Engineer: The target is phenylacetate-CoA oxygenase subunit PaaI from Acidimicrobiales: MIELSEAAKAYLLAFADDEHMIGSRHANWIGLGPFLEEDLAFCSIAQDELGHALALYDMFVPTGEIDRFALLREPADYRSCALAELECPTWDLALVRHWLYDSAEALRWSALVGSEVDDLGALATQALRDEAFHAQHAEMFVERVVGDRAARSRIERALAEVLPVASSVWTPPDGEETAVAEGVVTRSSASLAMVWADQIRTQLDGLGLAVDPQLAQGLDELPPASTRHHRINQFDRFHTSLGEVISLDPSAIW

The starting minibinder is: SGLLKHEFLRILRQKIELLSNSDSEDSIDSKRKEIFGIDDDNDYSKISILIVIVILIIMIFRS

Backbone model:
């Protein structure tokens, strides 16, 4: 299909922007992790997430326009969720956000494997292989850390800060019902959120992590679609940072 | 598309800026403590930053 429907474009945009924000946020942590092995993992994870964003943008943005589209749109034109946009100033917040997002991302890709959009199913199949390694790393890191009592307390405090915005990853893109009807994606955000919330609650119980039961119970409650139209308060300085290299000389080939 | 190159160059510039502030080893340690959330004075910043710079250059070439 040379031209995608508006619903398909809106769906891909929201997911591409999520992947871009999360990849860019992970890249900020390169060299700042608690151990060298974590720095190497963040390099690989950031590279994979940014690669996913690029591949998704490439499906609906002309190739020569992708860099400006990804980096220089007006803040109001992004459709990323609050979880992906979240500023994580400490490693515990970054780890928790990474874990919660990767778990959701795996389900989002799984719903695209059967897509009617040309090449999207193949992209999703490859992305699921990437996400298997990301999820394994996140789980192993969390398990390693919660064995230490001070680090466990930090993870529990981080969960209290991140869980209130975690369900934002399931904010439906504009026109999602149409995208499902057209076969762009095989399951709705509401359906996937229920699976994700059950998985997260099971993992929290298995690790014995203390969380507010109402936050855990509310994980599958979807925010209004309008929340993808609003940026978090910290977005403007993040957006300025995203564009700093391309703004120096837009014609440069690096 | 240069999306990955732009992002990793952005991060590389940040790490080079940290390294070029040669009179502020305490500043580098303080920034890592603030961002990292660790109160351990055992951090060594310049060698770690150099390693990260090499890794970022490799990633930019491969992107």
């Amino acid at each position: 299909m040379i031209e995608l429907s508006e619903a398909a474009k809106a769906y891909l945009l929201a997911f591409a922007d999520d992947e871009h924000m999360i990849g860019s946020r992970h890249a900020n942590w390169i060299g700042l992790g608690p151990f060298l092995e974590e720095d190497l993992a963040f390099c690989s994870i950031a590279q994979d997430e940014l690669g996913h964003a690029l591949a998704l943008y490439d499906m609906f943005v002309p190739t020569g326009e992708i860099d400006r589209f990804a980096l220089l749109r007006e803040p109001a034109d992004y459709r990323s969720c609050a979880l992906a946009e979240l500023e994580c100033p400490t490693w515990d917040l970054a780890l928790v956000r990474h874990w919660l997002y990767d778990s959701a991302e795996a389900l989002r890709w799984s719903a695209l494997v059967g897509s009617e959009v040309d090449d999207l199913g193949a992209l999703a199949t490859q992305a699921l292989r990437d996400e298997a390694f990301h999820a394994q790393h996140a789980e192993m890191f969390v398990e390693r850390v919660v064995g230490d009592r001070a680090a466990r307390s930090r993870i529990e405090r981080a969960l209290a800060e991140v869980l209130p915005v975690a369900s934002s990853v399931w904010t439906p893109p504009d026109g999602e019902e149409t995208a499902v009807a057209e076969g762009v994606v095989t399951r709705s955000s509401a359906s996937l959120a229920m699976v994700w919330a059950d998985q997260i609650r099971t993992q929290l119980d298995g690790l014995g992590l203390a969380v507010d039961p109402q936050l855990a119970q509310g994980l599958d409650e979807l925010p209004p679609a309008s929340t993808r139209h609003h940026r978090i308060n910290q977005f403007d300085r993040f957006h300025t940072s995203l564009g700093e290299v391309i703004s120096l000389d837009p014609s440069a080939i690096w | 598309s240069g999306l990955l190159k732009h992002e990793f160059l952005r991060i590389l510039r940040q790490k080079i800026e940290l390294l070029s502030n040669s009179d502020s080893e305490d500043s580098i340690d303080s920034k890592r403590k603030e961002i990292f959330g660790i109160d351990d004075d055992n951090d060594y910043s310049k060698i770690s930053i150099l390693i990260v710079i090499v890794i970022l250059i490799i990633m930019i070439f491969r992107s």

Analyst: Every structure and binding outcome here is computed, not measured.

Engineer: Round one makes G2N, L9Y, I35F and M59I in the binder. On the target, G2's backbone hydrogen-bonds to D67, L9 touches V245 and W254, I35 touches W29 and L32, and M59 meets C43 and Q47. Should this variant bind worse than the start?

Analyst: No, it is predicted to bind about the same, so the start remains the running best. F35 moves to target W91, D92, V145 and R154, N2 adds W254, Y9 keeps leucine's partners, and I59 loses C43. Gains and losses may cancel.

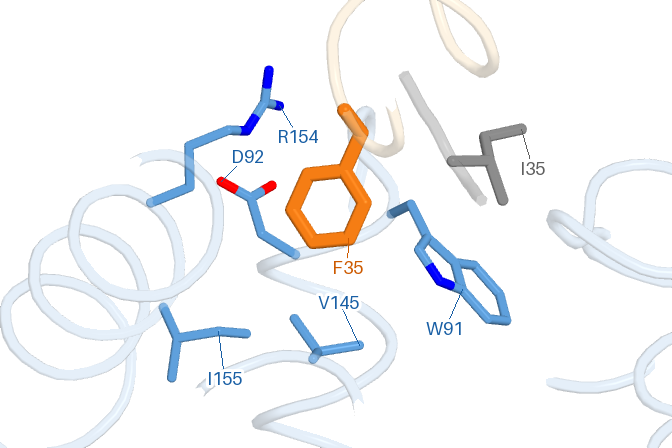
I35F near target W91, D92, V145 and R154, with the old side chain gray, the new one orange and target residues blue. Here and below, any dashes link polar atoms that lie close in one sampled model; a bond that most other predictions lack is treated as absent in the text.

Engineer: Assess whether F36P with M59R damages binding. F36 lies against target L32, G33 and P34, its backbone bonding to W91, while M59 meets C43 and Q47.

Analyst: It does; predicted binding suffers, and both are dropped. No reliable bound structure emerges, so contacts cannot show which mutation is responsible.

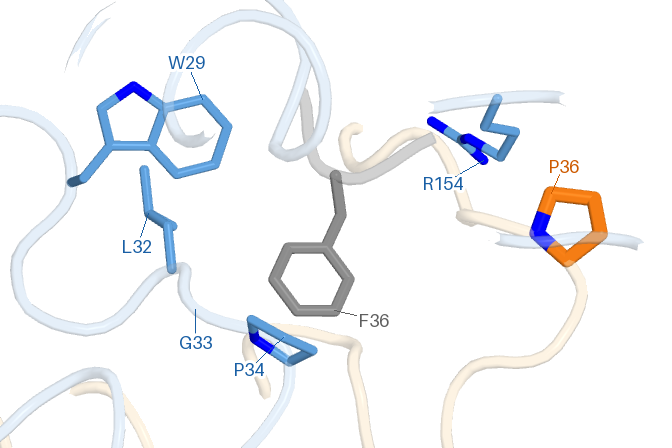
F36P overlaid on the earlier pose, near target L32, G33 and P34.

Engineer: G2 holds target D67 through its backbone. Would G2Y tighten or loosen the grip?

Analyst: Loosen it, the prediction says, so glycine stays. The binder's placement is too uncertain to reveal why.

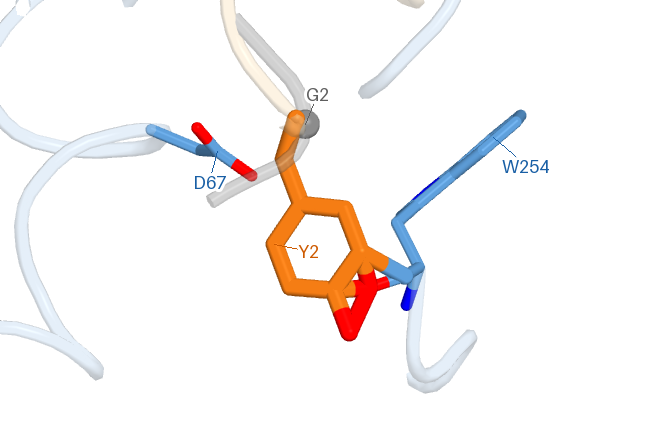
G2Y with target D67 and W254.

Engineer: H6 hydrogen-bonds to target D67 and touches L71 and I246; binder V52 rests on target I30 and G31. Should H6Y with V52I bind worse than the running best?

Analyst: No, it is expected to bind better, and both carry forward. Y6 trades the hydrogen bond to target D67 for one to W254 and adds packing against V245 and W254. I52 also reaches target D39. The larger side chains plausibly fill space better, though their contributions cannot be separated.

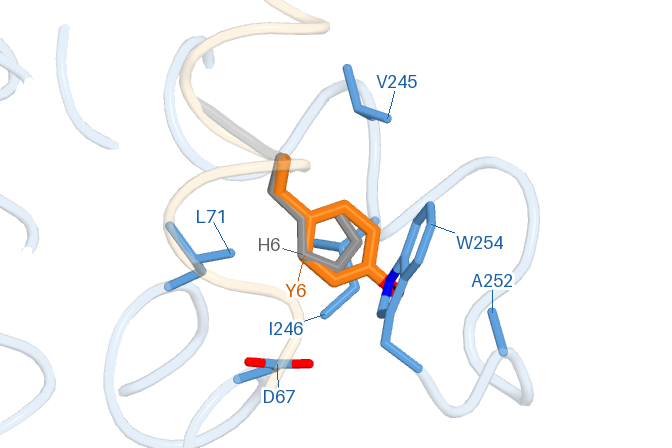
H6Y among target D67, L71, V245, I246 and W254.

Engineer: Does G2Y with F36V damage binding? G2 bonds to target D67, and F36 now touches target L32, G33, P34 and W91.

Analyst: It doesn't; modelled binding is stable, and the running best stands. Y2 keeps the backbone bond, while V36 only grazes target R154. Neither the glycine nor F36's packing seems essential in this design.

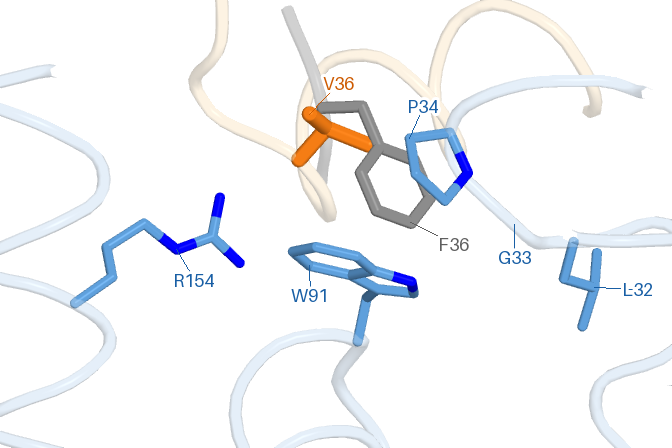
F36V with target L32, G33, P34, W91 and R154.

Engineer: Binder loop residue I35 touches target W29 and W91, with a backbone bond to the latter. Would I35W tighten or loosen the grip?

Analyst: Likely neither, by the prediction, so I35 stays. W35 lies against target W91 and D92, and binder E34 gains a salt bridge to target R154, perhaps just offsetting the lost W29 contact and backbone bond.

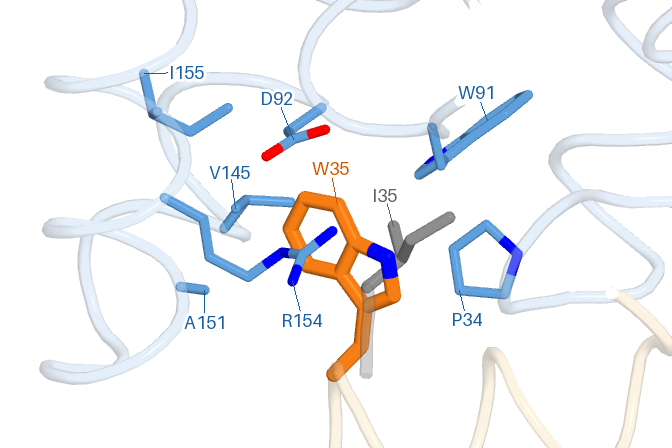
I35W near target W91, D92 and R154.

Engineer: Should F8G, I28S, F36Y and L56I together bind worse? On the target, F8 covers A46, Q47 and L50, F36 touches L32 through P34 and W91, and L56 brushes I30. Binder I28 has no steady partner.

Analyst: Yes, they are predicted to bind worse, and none is kept. G8, S28 and I56 make no lasting contact, and Y36 retains only target L32. Glycine removes a hydrophobic ring and tends to destabilize helices, making F8G a suspect, though it isn't isolated.

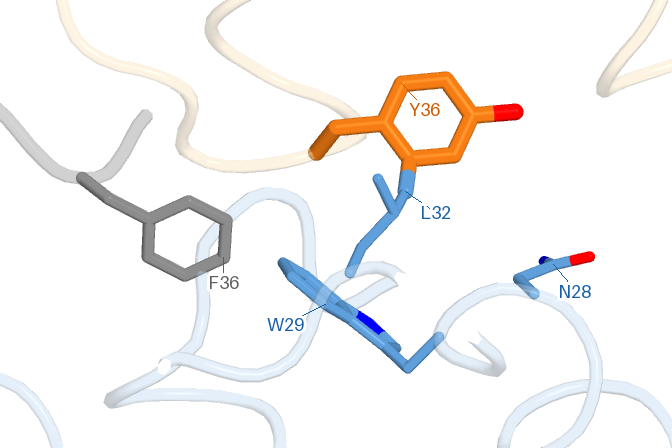
F36Y near target N28, W29 and L32.

Engineer: In the binder's first helix, Q14 grazes target N28, and K15 bonds to target I30's backbone. Assess whether Q14R with K15R damages binding.

Analyst: It doesn't; computed binding improves, and both join the running best. R14 forms a salt bridge with target E244. R15 bonds to the target backbone at N28 and I30 and leans on L32. Arginine's reach and multiple hydrogen-bond donors probably suit these carboxylate and carbonyl oxygens.

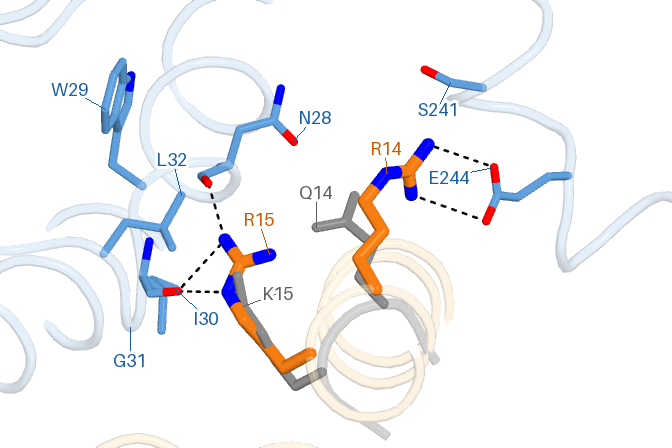
Q14R and K15R with target N28, I30, L32 and E244.

Engineer: L56, in the binder's third helix, rests on target I30. Would L56F tighten or loosen the grip?

Analyst: Loosen it, in the prediction, so leucine stays. F56 still touches only target I30, and although contacts appear elsewhere, binder M59 loses target C43. The ring may disturb nearby packing.

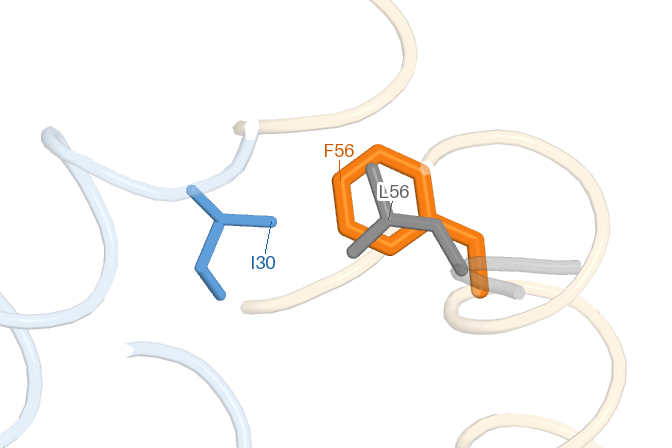
L56F beside target I30.

Engineer: Round ten returns to G2, still bonded to target D67. Should G2Y bind worse than the present running best?

Analyst: No, about the same is predicted, and it isn't adopted. The backbone bond survives, while binder Y6 shifts from target W254 to D249. The earlier penalty apparently depends on the surrounding sequence.

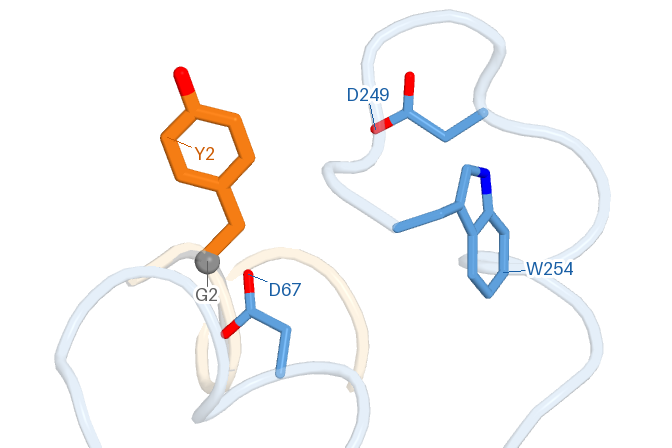
G2Y with target D67, D249 and W254.

Engineer: Assess whether E7Q, S27I, E34G and I35W damage binding. E7 bonds to target H20 and S24 and touches L50; I35 now touches target W29 and L32. Binder S27 and E34 lack steady partners.

Analyst: They don't; predicted binding improves, and all are kept. W35 nestles among target P34, W91, D92, V145, A151 and R154. Q7 switches its hydrogen bonding to target L242's backbone, G34 skims target R154, and I27 stays free. Since I35W alone made little difference, glycine's flexibility may help seat the ring, but the other mutations could also contribute.

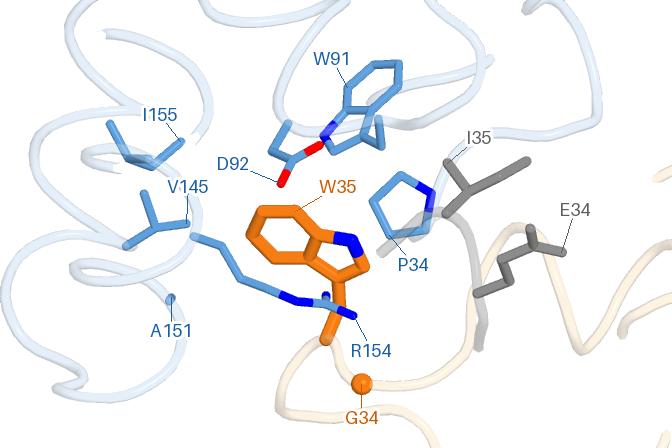
I35W and E34G with target P34, W91, D92, V145, A151 and R154.

Engineer: L3 sits among target H20, L54, Y57, A70 and L71, and I11 against target A27 and N28. Would L3Y with I11F tighten or loosen the grip?

Analyst: The modelled grip loosens, so both are discarded. Y3 bonds to target H20 but loses Y57, F11 spreads toward target I30, A46 and L50, and binder Q7 loses its bond to target L242. Despite the new contacts, the rings may be too bulky for this helix face.

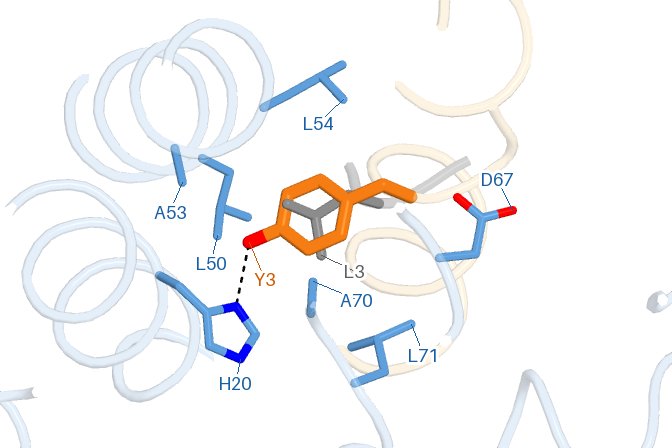
L3Y among target H20, L50, L54, A70 and L71.

Engineer: F36 now touches target V145, and S48 just reaches target L36. Should F36P with S48Q bind worse?

Analyst: No, better binding is predicted, and both carry forward. P36 meets target V145, D148 and A151, and W35 adds target I155. Q48 rests on target L36 and hydrogen-bonds to D39. Proline may suit the remodelled loop, though its earlier setback could instead reflect M59R.

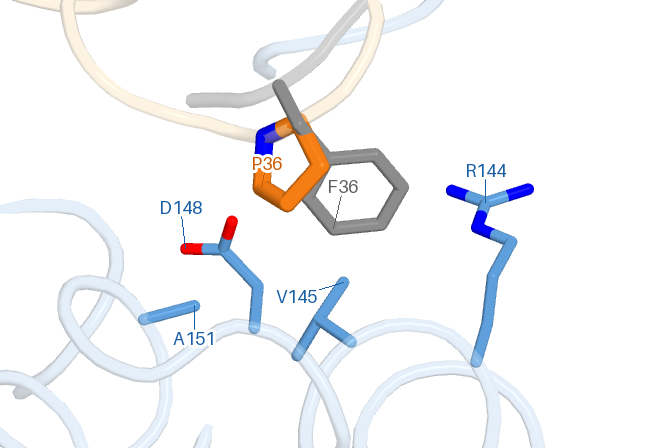
F36P with target V145, D148 and A151.

Engineer: Binder S24, in the second helix, has no steady target contact. Does S24F damage binding?

Analyst: It doesn't; computed binding improves, and F24 is kept. It has no steady partner either, so contacts don't explain the gain.

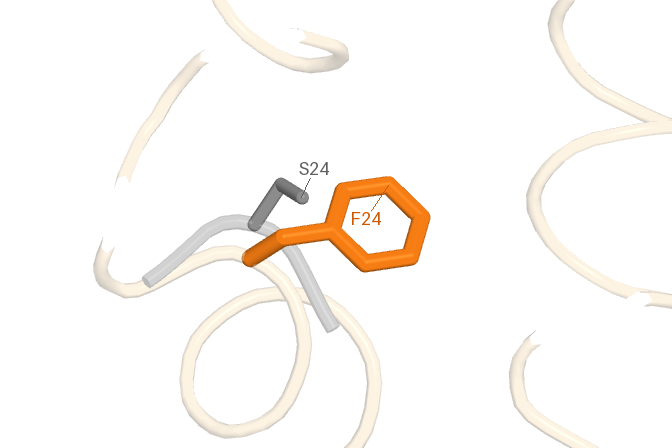
S24F, with no target residue close enough to draw.

Engineer: Binder I55 lightly touches target L40 and C43. Would I55R tighten or loosen the grip?

Analyst: Neither is expected, so I55 stays. R55 lies against target C43 and hydrogen-bonds to S44, perhaps only repaying the cost of drawing its charge from water.

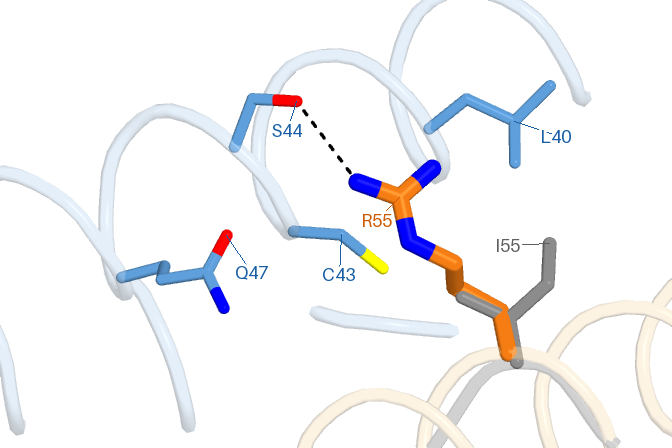
I55R with target L40, C43, S44 and Q47.

Engineer: Which design is best overall?

Analyst: The one from round fourteen, predicted to bind far better than the start, with a confidently modelled interface: SGLLKYQFLRILRRRIELLSNSDFEDIIDSKRKGWPGIDDDNDYSKIQILIIIVILIIMIFRS

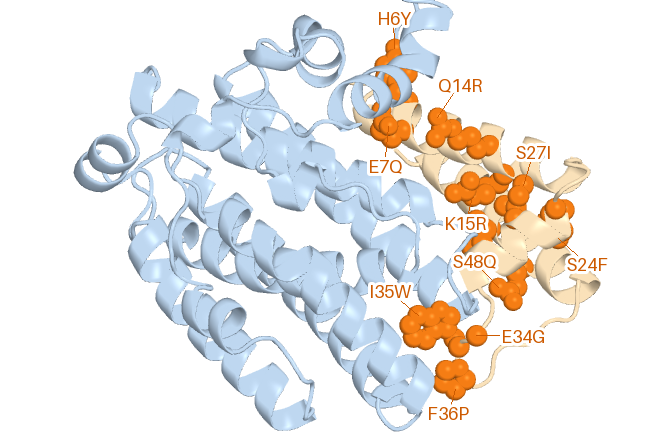
The final complex, with the target pale blue, the binder pale orange and side chains that differ from the start as orange spheres.

Engineer: What does this target want from a binder?

Analyst: The predictions favor a first helix with hydrophobic L3, L4 and F8 along the target surface around L50 and L54, and an aromatic hydrogen-bonding residue, Y6, by target W254. Arginines at binder positions 14 and 15 reach target E244 and the backbone at N28 and I30. In the binder's loop, they favor tryptophan at 35 between glycine and proline, facing target W91 and V145. Aliphatic I52 and L56 cover target I30, and binder F24 helps for unclear reasons.

They disfavor phenylalanine at binder position 56, paired aromatics at 3 and 11, and probably glycine at 8. Most gains come from grouped mutations, so the predictions support those combinations more firmly than any one member.